# A nanobody against an actinomycete ketosteroid isomerase-related protein

Target sequence: MRDDVGMHPNEELIHRFYAALNDQDAETMGACYSDAATFTDPAFGRLTAAEVRGMWSMLLGRARDLRADVSGVRADDDTGAAHWDAHYLFGAHRVHNSIDASFRFRDGLIVEHEDVFDWPRWAGQALGLAGRLLGRTSYLHEKARSTARQQLDAYLASH

Starting nanobody: QVQLQESGGGLVQPGGSLRLSCAASGSLFDGDILGWYRQDPGKGRELVALIVGDGTTLYAGSVKGRFTISRDNAKNTVYLEMSSLKPEDTAVYYCNALRFVDILDLKEFWGQGTQVTVSS

This is the structural model for those sequences.
């Protein structure tokens, strides 16, 4: 199952996932998930497999200058982790989001995926001076989450 | 397209008061984040006050207790009531609106600014 460099198949899966992100290949990203998978992050909250596949399709179709720099990839039969730095434009603002990803696997597919990042730091980059004041408020977090949910629901309904 | 126009600036003595108005030519949405910023000559722009969709207001520490931001949805207008003015409040004051367009996009609308001068 392993190649000559000793990489675990689930490590290869994580590398494939982020390579697909950088190739804007949402179909390959989606295929990395089990149909039973869940995804969680600060912006979207908790998503089902169908929802996270749709999320990546939506984000890759709308993103400008999106780049993932992945590092620290590790996995065994059950769990995995990676660090990635997302670079993209949000409106007119350049964002560098530092993200820690964790995974659980079943039968060579992702069944749980959690992304964690510093929400106030993101807000300060994305919204400028207003974000530096608003980033610690529940208002902004709730507004961003509801916007993300609404956009995803609309996307899924039309695709 | 939203265009913002500030008014109400001028010369005032220390301890005085002014009311700035910002009229929008297009509709402001309830969810827009509205704000006042100011800029001294040769310095960067700083945030003064924000009012957000649920009516919550936030202020820079230097103006808290002296300035009040409000909005009048019927008139499509944002206000900044300034009291106990100090020479260090001298700046060009800009009105701003931020609008979430989608998950990855934000529109920013800026006025042209109005001068406030506090001089003894």
């Amino acid at each position: 199952m392993r190649d000559d460099v000793g990489m675990h198949p689930n490590e290869e899966l994580i590398h494939r996932f982020y390579a697909a992100l950088n190739d804007q290949d949402a179909e390959t990203m989606g295929a990395c998930y089990s149909d039973a998978a869940t995804f969680t992050d600060p912006a979207f909250g908790r998503l089902t497999a169908a929802e996270v596949r749709g999320m990546w399709s939506m984000l890759l179709g709308r993103a400008r200058d999106l780049r993932a720099d992945v590092s620290g990839v590790r996995a065994d039969d059950d769990t995995g982790a990676a660090h990635w730095d997302a670079h993209y434009l949000f409106g007119a603002h350049r964002v560098h989001n530092s993200i820690d990803a964790s995974f659980r696997f079943r039968d060579g597919l992702i069944v749980e995926h959690e992304d964690v990042f510093d929400w106030p730091r993101w807000a300060g980059q994305a919204l400028g001076l207003a974000g530096r004041l608003l980033g610690r408020t529940s208002y902004l977090h709730e507004k961003a989450r509801s916007t993300a949910r609404q956009q995803l629901d609309a996307y899924l309904a039309s695709h | 397209q939203v265009q913002l126009q500030e008014s109400g600036g001028g010369l005032v003595q220390p301890g005085g008061s002014l009311r700035l108005s910002c009229a929008a030519s297009g509709s402001l949405f309830d969810g827009d984040i509205l704000g006042w910023y100011r800029q001294d000559p040769g310095k960067g722009r700083e945030l003064v006050a924000l009012i957000v969709g649920d009516g919550t207001t936030l202020y820079a520490g230097s103006v808290k207790g002296r300035f009040t931001i409000s909005r009048d949805n019927a008139k499509n207008t944002v206000y900044l009531e300034m009291s106990s003015l100090k020479p260090e409040d001298t700046a060009v004051y800009y009105c701003n609106a931020l609008r979430f367009v989608d998950i990855l996009d934000l529109k920013e609308f800026w006025g042209q600014g109005t001068q406030v001068t506090v001089s003894s």

The site was largely helical and hydrophobic. The nanobody's CDR2 and nearby framework covered target Leu129, Leu133, Leu134 and Tyr139, while CDR3 reached toward target Phe44, Leu59, Phe90 and Leu127. Numbering is sequential along each chain.

All structures and changes in binding here were computed, not measured. Each mutant was built on, and compared with, the incumbent, the best design so far.

## The CDR3 tip and CDR2 flank

Relative to the starting design, Asp54→Asn + Ile103→Pro strengthened the predicted association. Pro103 kept the isoleucine's contacts with target Phe44, Leu59 and Ala148 and added Met58 and Gln151, while binder Asp102 gained a salt bridge to target Arg62. Position 54 stayed against target Tyr139. Proline may have stiffened the loop in a useful shape, though neither substitution was tested alone. Both were carried forward.

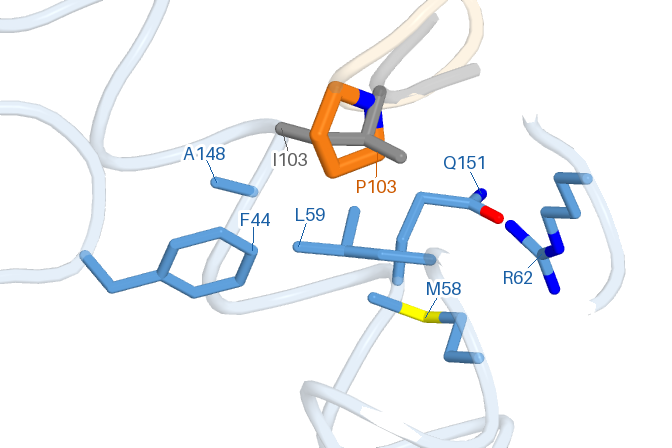
Ile103→Pro beside target Phe44, Met58, Leu59 and Gln151, with the old side chain gray, the new orange and target residues blue. Each close-up shows one of several predicted models, with close polar atoms joined by dashes; some don't hold up in repeat predictions, and the text doesn't count them.

The computed outcome for Gly31→Ser + Leu58→His + Phe100→Trp + Asp102→Ile was a large loss. Ser31 met target Lys143, and Trp100 left target Phe90 and Thr147 for Trp119 and Trp122. Uncharged Ile102 could not pair with target Arg62, and His58 let go of target Leu134; either loss may have outweighed the new packing.

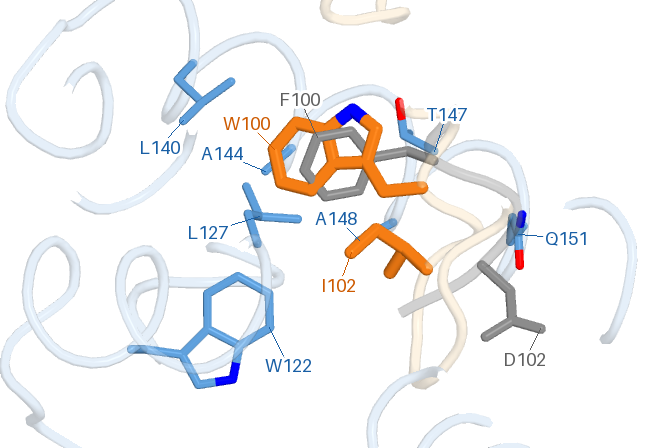
Phe100→Trp + Asp102→Ile among target Trp122, Leu127, Thr147 and Gln151.

With Thr57→Ser + Leu58→Asn + Val101→Pro + Pro103→Phe, binding was expected to be much poorer. Phe103 reached target Ala43 and Trp122 but gave up Met58, Leu59 and Gln151, and Asn58 lost target Leu134. Position 57 remained free of steady contacts, and Pro101 preserved a backbone hydrogen bond to target Gln151, so suspicion fell mainly on positions 58 and 103.

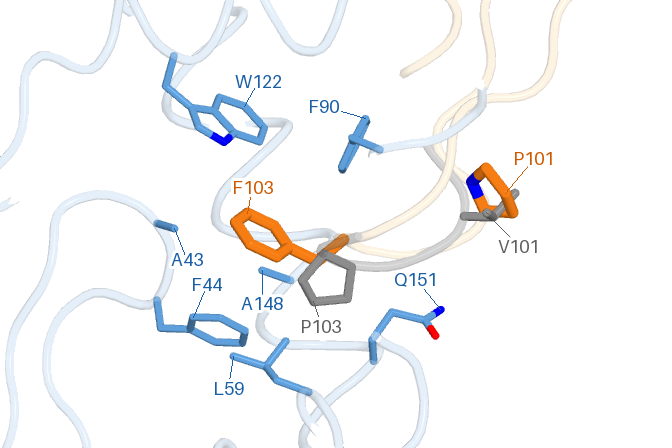
Pro103→Phe + Val101→Pro with target Ala43, Phe44, Trp122 and Gln151.

Asp102→Thr was predicted to disfavor complex formation strongly. Aspartate had paired with target Arg62 and rested against Gln151, whereas the mutant could not be placed reliably. Removing the negative charge was a plausible cause, and this time no other substitution shared the blame.

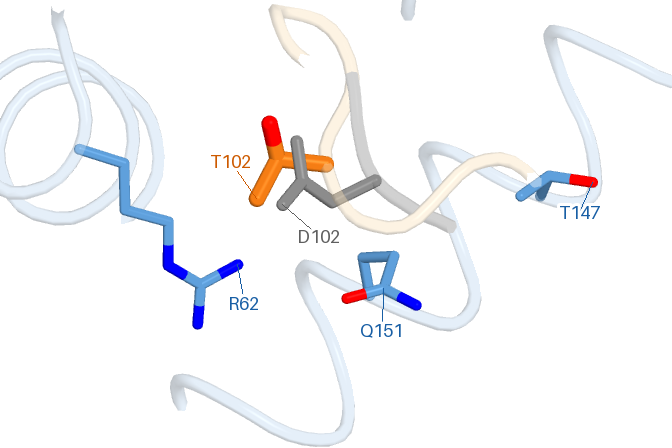
Asp102→Thr near target Arg62, Thr147 and Gln151.

Against the incumbent, Pro103→Gly greatly weakened the modelled association. The proline's packing around target Phe44, Met58 and Leu59 vanished, and glycine only grazed Thr147 and Gln151. The nanobody shifted, its Phe100 parting from target Phe90. Flexible and lacking a side chain, glycine probably neither filled the space nor held the loop.

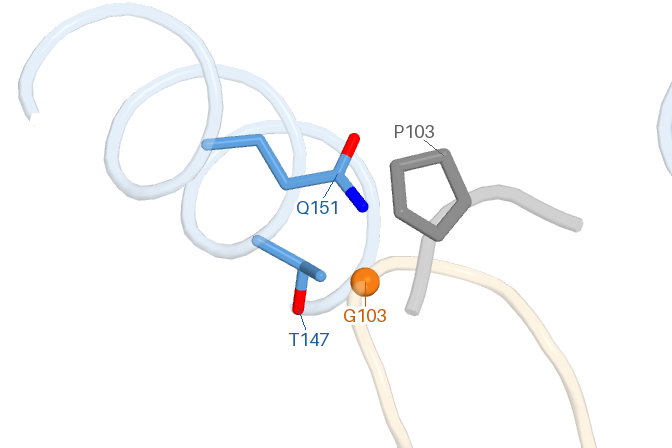
Pro103→Gly near target Thr147 and Gln151, with the old binder laid onto the new pose.

For Val52→Ala + Leu58→Gln, the predicted result was a loss. Ala52 still touched target Tyr139 and Gln58 still touched target Leu133, but both released Leu134. A smaller side chain and a more polar one presumably covered that leucine poorly. The salt bridge from binder Asp102 to target Arg62 also disappeared.

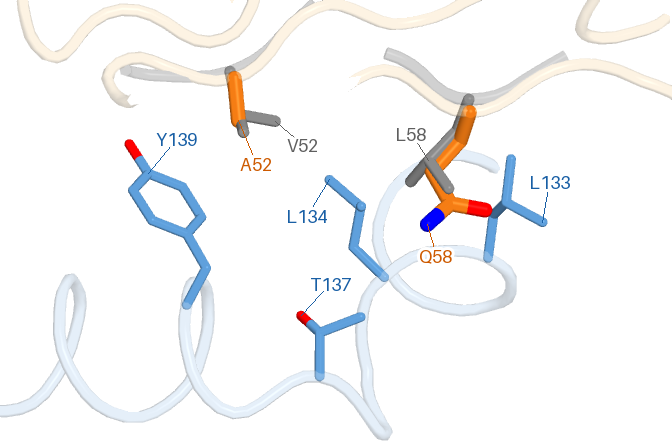
Leu58→Gln + Val52→Ala facing target Leu133, Leu134 and Tyr139.

## Along CDR3 and into CDR1

Binding was likewise expected to be poorer with Leu58→Val + Pro103→Met + Leu104→Met + Glu108→Gln. Val58 retained both target leucines, but Met103 left target Met58 and Leu59 for Trp119 and Trp122. Met104 exchanged a backbone hydrogen bond to target Gly91 for one to Arg64, and Gln108 lost the glutamate's hydrogen bond to target His93. The cost could not be assigned to any one change.

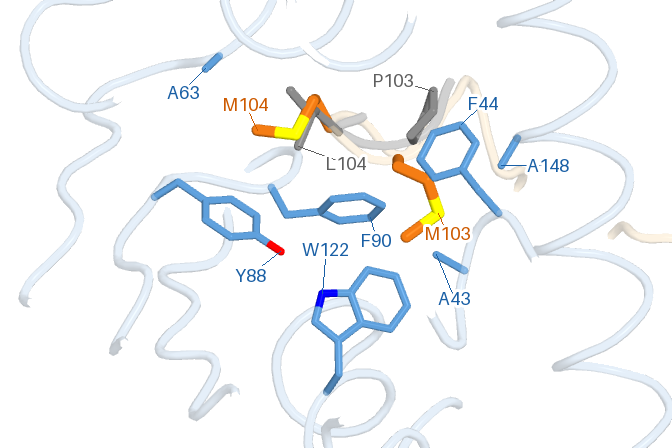
Leu104→Met + Pro103→Met among target Phe44, Ala63, Tyr88 and Trp122.

Thr57→Ala + Pro103→Ala + Leu106→Pro + Glu108→Asn heavily disfavored the computed complex. No dependable binding geometry emerged, leaving no new contacts to interpret. Thr57 had lacked a steady partner, but the other three had engaged target residues including Phe44, Phe90 and His93, and moving a proline along CDR3 may have distorted the loop.

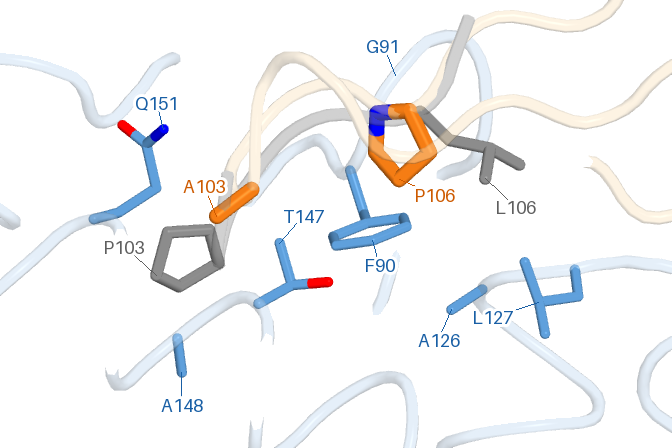
Pro103→Ala + Leu106→Pro, laid onto the earlier design's pose, near target Phe90, Leu127 and Ala148.

Compared with the incumbent, Phe100→Ile strengthened the predicted association and was kept. Phenylalanine had touched target Phe90, Leu127, Leu140, Lys143, Ala144 and Thr147; isoleucine retained only Leu127 and Thr147. The contacts did not explain the gain, although a compact hydrophobic residue may have been easier to accommodate.

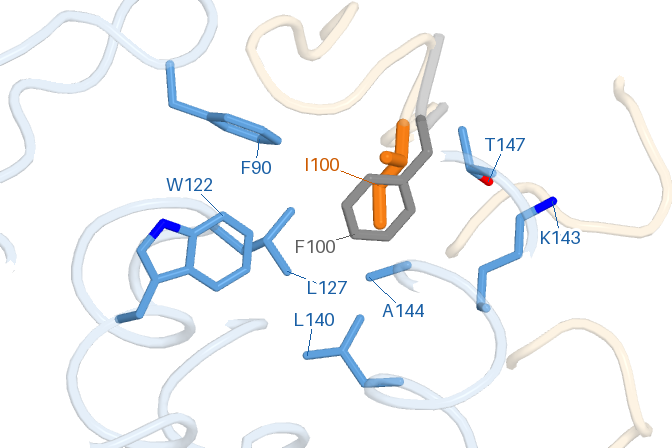
Phe100→Ile amid target Phe90, Leu127, Ala144 and Thr147.

The modelled outcome for Ile100→Thr + Asp102→Glu was a large loss, with no trustworthy placement on the target. Threonine introduced a hydroxyl where isoleucine had met target Leu127. Glutamate kept the charge that had paired with target Arg62 but lengthened the side chain. Either could have been responsible.

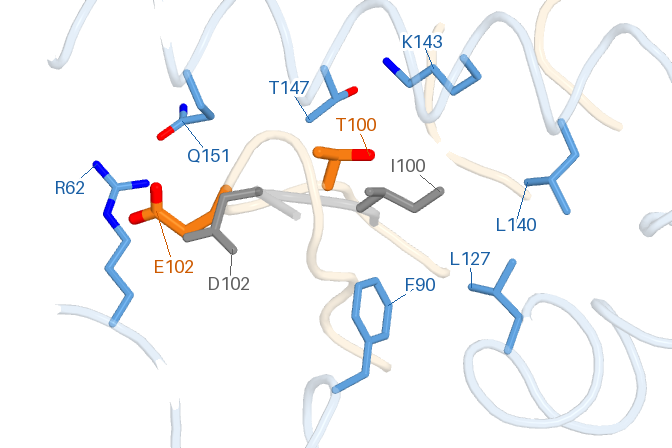
Ile100→Thr + Asp102→Glu, laid onto the earlier design's pose, near target Arg62, Leu127 and Thr147.

With Gly31→Ile + Glu108→Ser, predicted binding was poorer. Gly31 had brushed target Tyr139 and Lys143, yet isoleucine found no lasting partner. Ser108, probably too short, lost the hydrogen bond to target His93. A new salt bridge from binder Asp32 to target Lys143 apparently did not compensate.

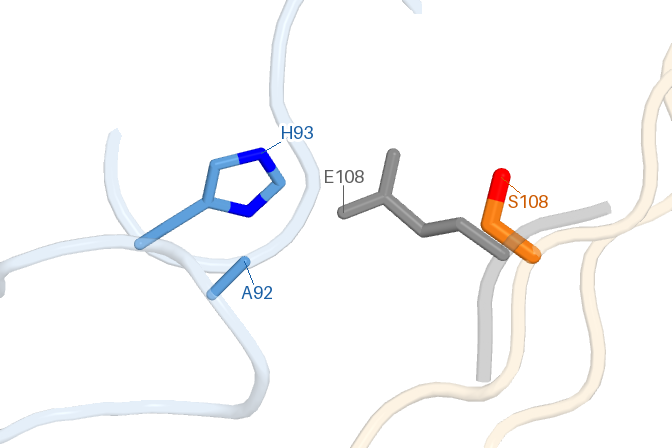
Glu108→Ser beside target Ala92 and His93.

## The target's leucine patch and aromatic cluster

Val52→Leu + Leu58→Arg + Leu98→Gln + Leu106→Gly was predicted to favor complex formation, and this mutant became the incumbent. Arg58 kept the packing against target Leu133 and Leu134 while hydrogen-bonding to the Leu133 backbone, a role suited to its long aliphatic stem and polar tip. Gln98 bonded to the backbone of target Leu127, which leucine had only skimmed.

Leu52 preserved contact with target Leu134 and Tyr139, whereas Gly106 largely withdrew from target Phe90 and Leu127. Binder Phe29 and Asp30 also engaged target Thr147 and Lys143, respectively. The new hydrogen bonds were an attractive explanation, but the credit belonged to the set.

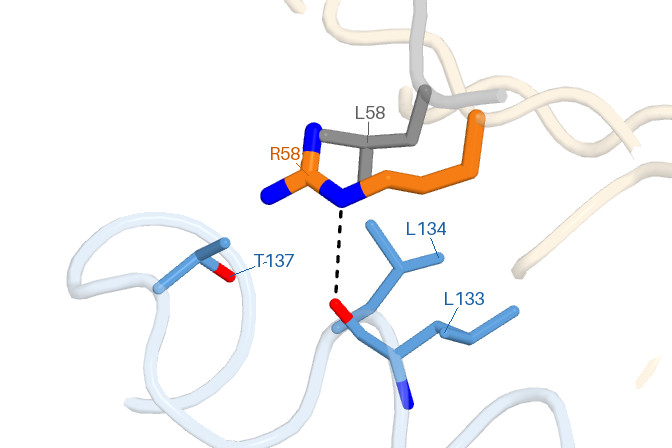
Leu58→Arg alongside target Leu133, Leu134 and Thr137.

Relative to that design, Leu52→Trp + Pro103→Leu sharply weakened the computed association. By then Pro103 lay against target Ala43 and Phe44, with a backbone hydrogen bond to Tyr88; leucine kept that bond but traded Phe44 for Trp122. Trp52 retained its predecessor's partners, yet binder Phe29 and Asp30 lost their new contacts, perhaps displaced by the added bulk.

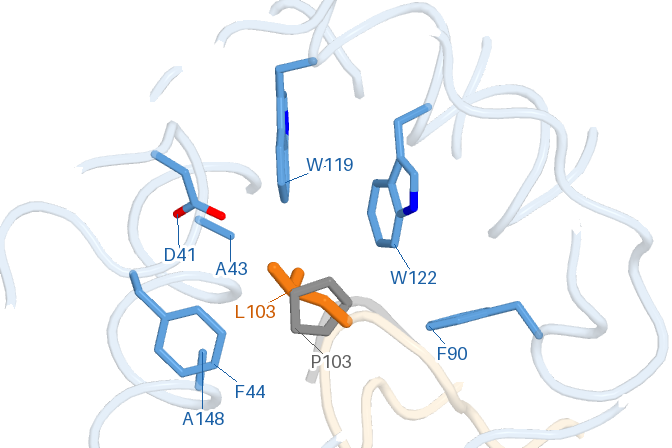
Pro103→Leu among target Ala43, Phe44 and Trp122.

For Asn54→Trp + Ile100→Thr + Pro103→Tyr + Asp105→Leu, the prediction was a large loss. Tyr103 added contacts with target Leu59 and Trp122, and Leu105 settled against target Arg62, which aspartate had hardly reached. However, Thr100 lost target Leu127 and Trp54 scarcely met target Tyr139. Extra contact at the tip did not rescue the combination.

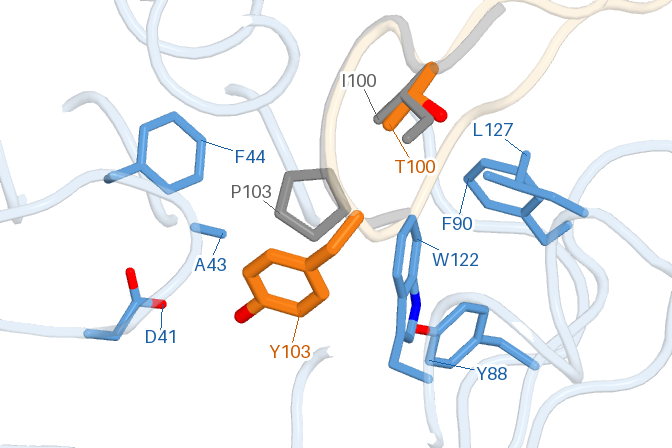
Pro103→Tyr + Ile100→Thr with target Phe44, Tyr88, Trp122 and Leu127.

With Gly31→Ala + Gly53→Phe + Arg58→Tyr + Gln98→Val, binding was expected to be far poorer. Ala31 remained peripheral, and Phe53 gained packing against target Tyr139 and Lys143. But Tyr58 and Val98 forfeited the hydrogen bonds to the target backbone, Tyr58 also lost target Leu134, and CDR1 contacts rearranged. This was consistent with those bonds mattering, without isolating them.

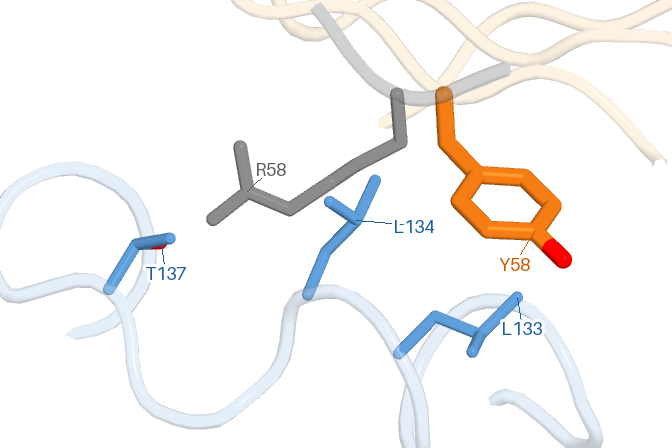
Arg58→Tyr alongside target Leu133, Leu134 and Thr137.

## The whole interface

The best design carried Val52→Leu + Asp54→Asn + Leu58→Arg + Leu98→Gln + Phe100→Ile + Ile103→Pro + Leu106→Gly. Its interface was modelled with confidence, and its predicted binding was far better than the starting nanobody's.

Final sequence: QVQLQESGGGLVQPGGSLRLSCAASGSLFDGDILGWYRQDPGKGRELVALILGNGTTRYAGSVKGRFTISRDNAKNTVYLEMSSLKPEDTAVYYCNAQRIVDPLDGKEFWGQGTQVTVSS

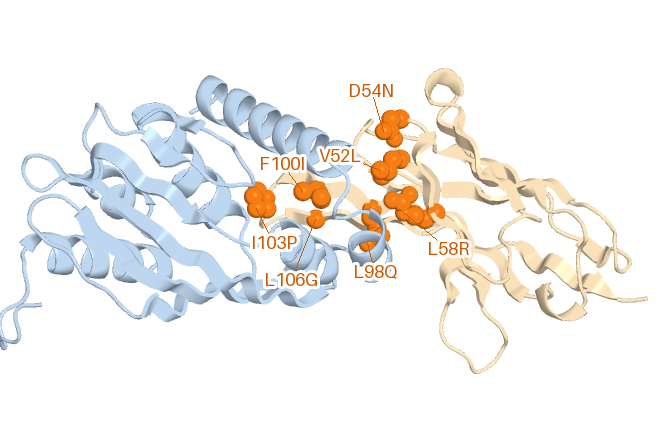
The final complex, with the target pale blue, the binder pale orange and side chains that differ from the start as orange spheres.

The predictions favored a compact CDR3 tip: Ile100 against target Leu127, acidic Asp102 opposite target Arg62, and rigid Pro103 beside target Phe44. These preferences had the firmest support, since single substitutions placed isoleucine above phenylalanine, aspartate above threonine and proline above glycine.

Evidence from combined substitutions favored covering target Leu133 and Leu134 with aliphatic surface, supplied by binder Leu52, the stem of Arg58 and the unchanged Leu50. It also favored hydrogen-bond donors at binder positions 58 and 98 that could reach the target backbone.

The predictions argued against removing the charge at binder position 102 or replacing Pro103 and, less directly, against threonine at 100 or uncovering target Leu134. Every mutant that introduced a large aromatic residue fared far worse, though always alongside other substitutions.